Mutating a minibinder against 30S ribosomal protein S7

Target, 30S ribosomal protein S7 from Eustigmatophyceae (possibly one domain of it): MKNCKKKAQYLTRKFINHLMLDGKKQKAEKIFVESLNLIYEKEKKDCLTVFFRALENSKPLVEIRSIRRGGATYQVPIPIHENRSLSLAIKWLINAARKKGSFTAFNLSITLLKASKNQGDCIKKREAIHKVALKNRSFVHFRRF

Starting binder, 66 residues: DLSEEELEKLGEKLAEKLKKKYGDKLDPEPVLLFVDEDGNAWYRFKLDDGSFIIENEKVPYRRKAQ

The site is mostly helical. Target Thr12, Ile16, Val33, Leu36, Tyr40 and Leu48 offer nonpolar surface, with charged groups nearby at target Lys5, Lys6 and Glu29 and in the Lys44 to Asp46 loop. The binder meets it mainly with three strands. All structures and outcomes here are computed predictions, with no measured affinity behind them.

Each trial mutates the reference, meaning the best design so far. Residues belong to the binder unless marked as the target's.

Trial 1 changes Phe34 to Tyr and Gly50 to Lys. Phe34 lies against target Thr12, Ile16, Glu29 and Val33, while Gly50 shares a backbone hydrogen bond with target Asp46. Predicted binding is reduced. Tyr34 keeps the same neighbors, but Lys50 loses the bond and Phe52 leaves target Lys45. Poorer pairing with the loop is a likely cause, though neither mutation is isolated.

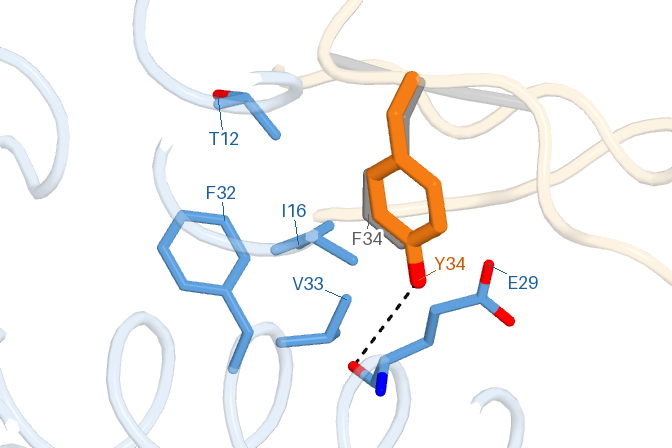
Phe34 to Tyr, old side chain gray and new orange, with target Thr12, Ile16, Glu29, Phe32 and Val33 in blue. Throughout, dashed lines are the polar contacts of just the one model drawn; the description keeps to bonds found in a majority of the models.

Trial 2 changes Tyr43 to Phe and Arg44 to His in the second strand. Tyr43 has no lasting target contact; Arg44 forms a salt bridge with target Asp46 and touches target Cys47 and Leu48. The variant is predicted to bind more weakly. His44 hydrogen-bonds to the aspartate, but a shorter, mostly neutral side chain probably replaces the charge pair poorly.

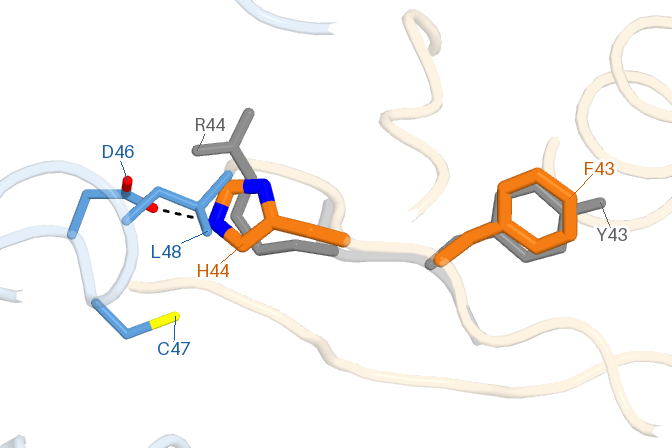
Arg44 to His and Tyr43 to Phe, with target Asp46, Cys47 and Leu48.

Trial 3 combines Glu4 to Gln, in the first helix, with Arg44 to Gln. The old residues form salt bridges with target Lys6 and Asp46, respectively. The pair is predicted to destabilize the complex greatly. No reliable placement emerges, plausibly because both charge attractions are gone.

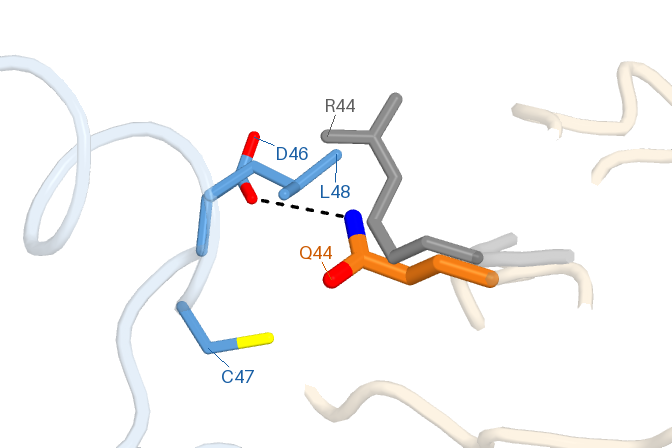
Arg44 to Gln, with target Asp46, Cys47 and Leu48.

Trial 4 changes Leu33 to Tyr and Phe52 to Met. Leu33, in the first strand, touches target Leu48; Phe52, in the third, spans target Leu36, Asn37, Tyr40 and Lys45 to Cys47. Predicted binding is sharply reduced, and the bound geometry is uncertain. Tyrosine may crowd the leucine's space, but either mutation could be responsible.

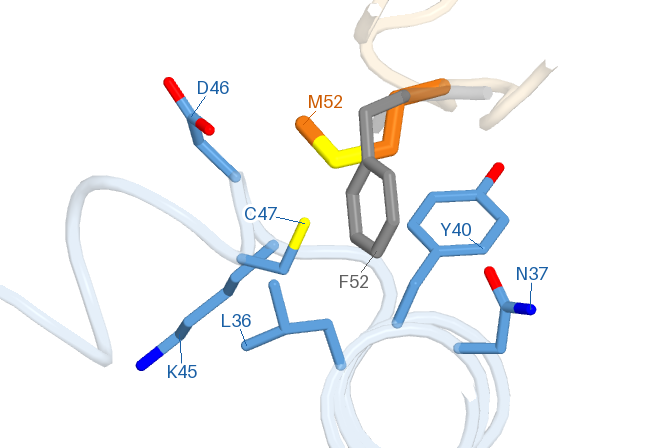
Phe52 to Met, with target Leu36, Asn37, Tyr40 and Lys45 to Cys47.

Trial 5 changes Ile54 to Val, where the third strand touches target Leu36. This is predicted to destabilize the complex. Valine loses that contact and only grazes target Val33, Asn37 and Cys47, suggesting too little reach in this arrangement.

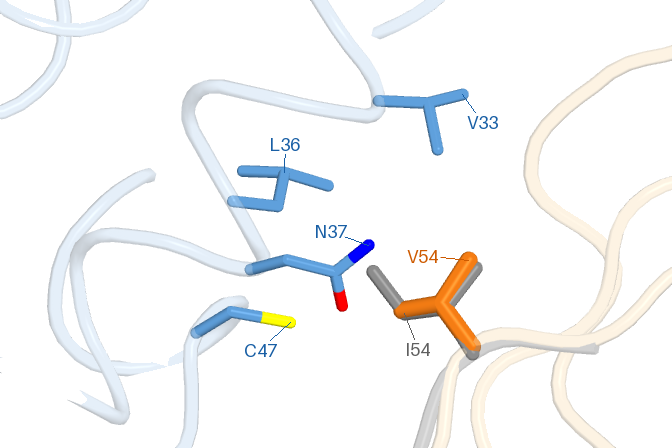
Ile54 to Val, with target Val33, Leu36, Asn37 and Cys47.

Trial 6 changes Glu16 to Lys and Leu33 to Ala. Helical Glu16 has no regular target partner, while Leu33 meets target Leu48. The variant is predicted to bind far more weakly and cannot be placed reliably. Lost hydrophobic packing is a plausible reason, though the charge reversal may contribute.

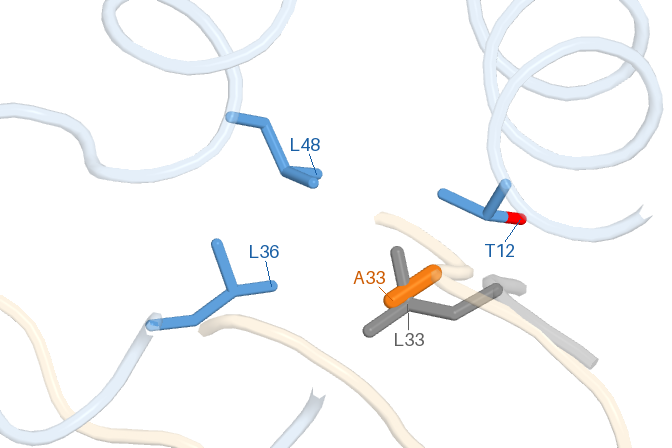
Leu33 to Ala, with target Thr12, Leu36 and Leu48.

Trial 7 changes Arg44 to Gln alone, at the salt bridge to target Asp46. Predicted binding is greatly reduced, with no dependable bound structure. This mutation is therefore enough to produce a loss like that of trial 3, and the starting design appears to rely on the arginine.

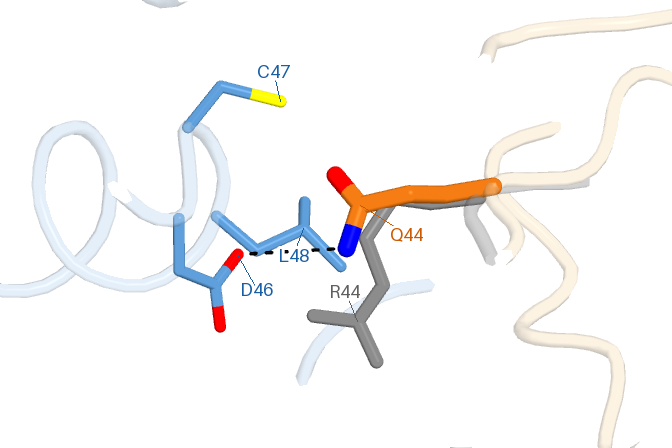
Arg44 to Gln beside target Asp46, Cys47 and Leu48.

Trial 8 changes Arg44 to Glu, again facing target Asp46. It is predicted to destabilize the complex severely. The new contacts are uncertain, but a carboxylate here would probably repel the aspartate.

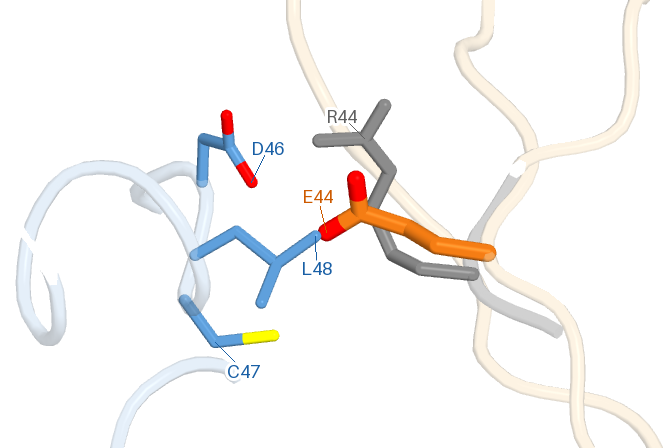
Arg44 to Glu, with target Asp46, Cys47 and Leu48.

Trial 9 changes Phe52 to Ser, where the ring lies between target Leu36, Asn37, Tyr40 and the loop. Predicted binding is improved, and this becomes the reference. Ser52 hydrogen-bonds to target Asp46 and the backbone of target Cys47. Ser51 gains contact with target Lys44 and Lys45, while Arg44 leaves target Cys47. A small polar residue seems to let the strand settle against the loop.

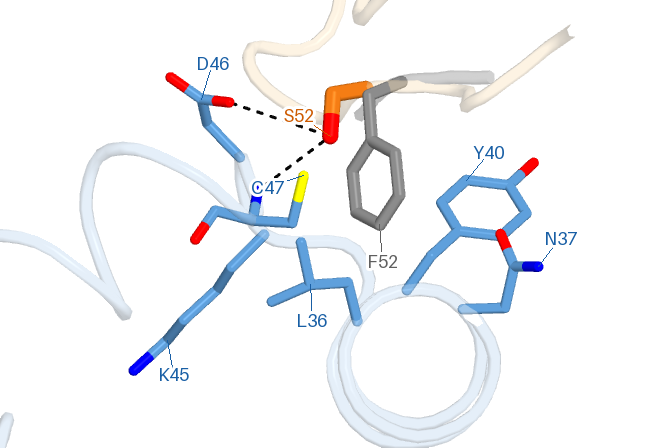
Phe52 to Ser, with target Leu36, Asn37, Tyr40 and Lys45 to Cys47.

Trial 10 changes Asp36 to Ser and Ile54 to Val. Asp36 sits near target Glu29, and Ile54 now touches target Leu36 and Cys47. The variant is predicted to bind more tightly, so both mutations carry forward. Val54 contacts target Leu36 and makes a backbone hydrogen bond to target Asn37, although Asp38 loses its bond to target Gln26. Ser36 probably relieves repulsion between like charges, and Ser52 may help valine fit better than in trial 5. The contributions cannot be separated.

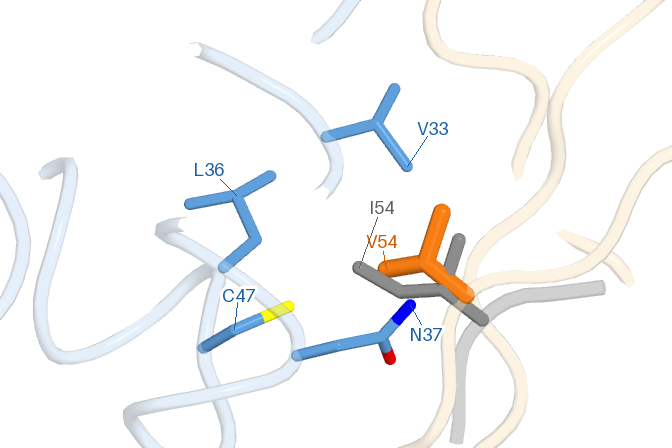
Ile54 to Val beside target Val33, Leu36, Asn37 and Cys47.

Trial 11 changes Ser52 to Lys, at the contact with target Asp46 and Cys47. Predicted binding is much reduced. The binder sits differently, with Lys52 forming a salt bridge to target Glu41. The long side chain probably cannot fit where serine does.

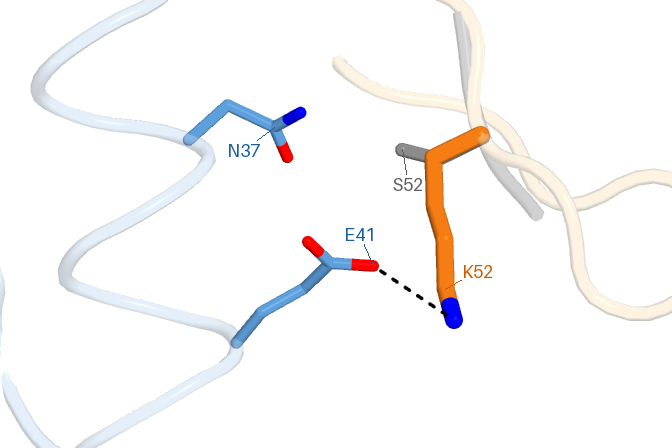
Ser52 to Lys, with the old binder overlaid on the new pose beside target Asn37 and Glu41.

Trial 12 changes Lys46 to Arg and Leu47 to Phe in the second strand. Lys46 brushes target Asp46, and Leu47 rests on target Tyr40. Together the mutations are predicted to destabilize the complex greatly. No trustworthy arrangement remains, so contacts cannot explain the loss.

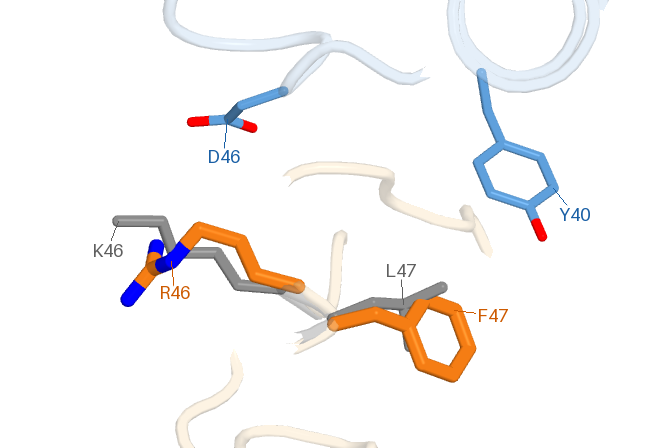
Lys46 to Arg and Leu47 to Phe, overlaid on the earlier design's pose, with target Tyr40 and Asp46.

Trial 13 applies Arg44 to Gln to the current reference, where arginine pairs with target Asp46 and touches target Leu48. Predicted binding is essentially unchanged, and the reference keeps arginine. Gln44 hydrogen-bonds to the backbone of target Leu48, Lys46 takes over the salt bridge, and Ser52 gains a backbone bond with target Lys45. This compensation may explain the contrast with trial 7.

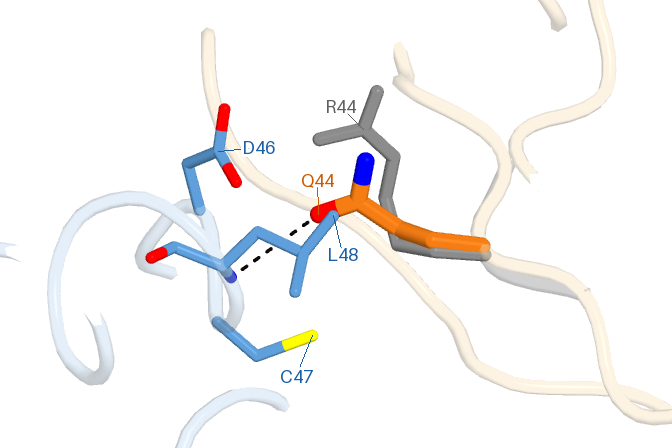
Arg44 to Gln near target Asp46, Cys47 and Leu48.

Trial 14 changes Glu16 to Lys and Ser52 to Phe. Only the serine has persistent contacts, with target Asp46 and Cys47. The variant is predicted to bind far more weakly, and its placement is unresolved. Replacing the hydroxyl with a ring is the likelier cause, though this trial does not isolate it.

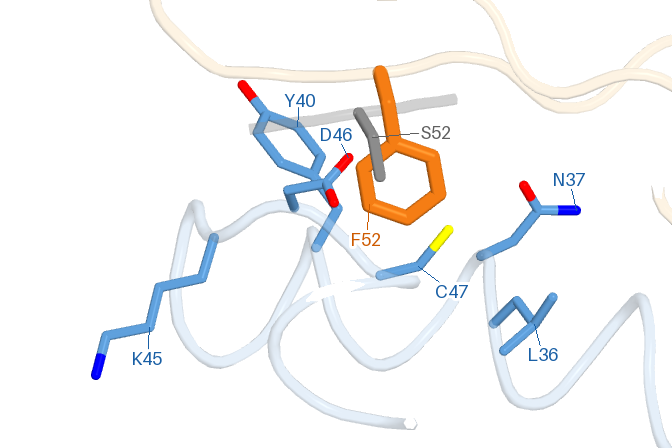
Ser52 to Phe, with target Leu36, Asn37, Tyr40 and Lys45 to Cys47.

Trial 15 changes Pro30 to Leu and Leu33 to Thr. Pro30, in a loop, skims target Lys5, and Leu33 meets target Leu48. Predicted binding is strongly reduced. Both contacts survive, but Glu4 and Glu29 lose their salt bridges to target Lys6 and Lys5. An altered loop or poorer hydrophobic filling at position 33 could be responsible.

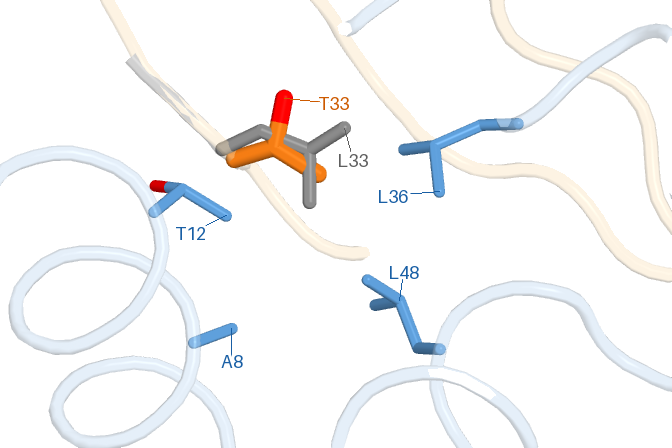
Leu33 to Thr, with target Ala8, Thr12, Leu36 and Leu48.

Trial 16 changes Glu37 to Asn and Ser51 to Tyr. Loop residue Glu37 touches target Lys25 and Gln26 and bonds through its backbone to target Glu29; Ser51 meets target Tyr40, Lys44 and Lys45. The pair is predicted to destabilize the complex. The backbone bond holds, but Asn37 loses target Lys25, Tyr51 loses target Lys45, and Glu8 no longer pairs with target Lys5. These losses may add up.

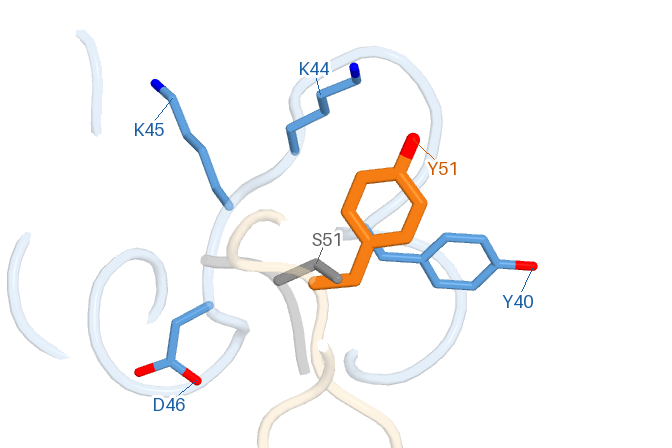
Ser51 to Tyr, with target Tyr40 and Lys44 to Asp46.

Trial 17 changes Val31 to Glu and Leu47 to Phe. Val31, in the first strand, touches target Lys5 and Leu48, and Leu47 touches target Tyr40. The pair is predicted to stabilize the complex and joins the reference. Glu31 lies against target Ala8 and Leu48, Phe47 meets the tyrosine, and Ser52 gains a backbone bond with target Lys45. Aromatic packing and closer loop pairing may outweigh the salt bridges that Glu4 and Glu8 lose. Neither mutation earns sole credit, particularly as Phe47 also appears in trial 12.

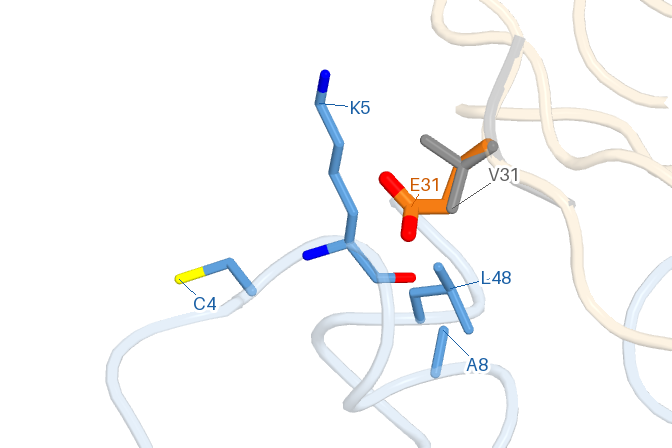
Val31 to Glu, with target Cys4, Lys5, Ala8 and Leu48.

Trial 18 changes Ser52 to Phe alone, where serine hydrogen-bonds to target Lys45, Asp46 and Cys47. Predicted binding is greatly reduced, and no clear binding mode emerges. The ring has no hydroxyl to offer and probably crowds the loop, consistent with trials 9 and 14.

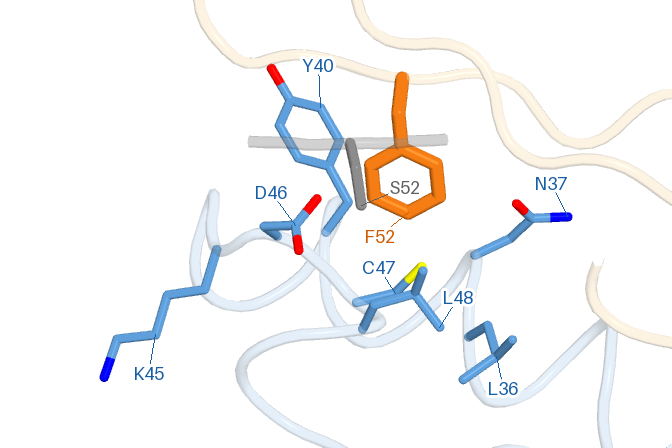
Ser52 to Phe, with target Leu36, Asn37, Tyr40 and Lys45 to Leu48.

The best design is that of trial 17, predicted to bind far more tightly than the start and with a confidently modelled interface. It carries Val31 to Glu, Asp36 to Ser, Leu47 to Phe, Phe52 to Ser and Ile54 to Val.

Final binder: DLSEEELEKLGEKLAEKLKKKYGDKLDPEPELLFVSEDGNAWYRFKFDDGSSIVENEKVPYRRKAQ

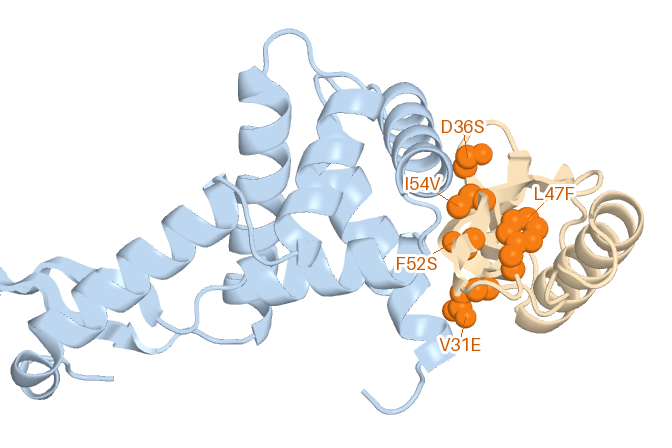
The whole final complex, target pale blue and binder pale orange, with side chains that differ from the start as orange spheres.

The predictions favor a third strand that hydrogen-bonds closely to target Lys45 through Cys47, using small residues: Gly50, Ser51 and above all Ser52, the only gain isolated by a single mutation. Beside it they favor hydrophobic packing, with Leu33 on target Leu48, Phe34 on target Thr12, Ile16 and Val33, and an aliphatic residue at 54 that reaches target Leu36. Target Asp46 appears to want a positive partner, either Arg44 or, in a suitable background, Lys46. Neutral Ser36 near target Glu29, Phe47 on target Tyr40, Glu31 and Val54 are supported only in their tested pairs.

The predictions disfavor phenylalanine or lysine at 52 and a negative charge at 44. With less certainty, since those mutations come paired with others, they also disfavor replacing Leu33 or enlarging positions 50 and 51.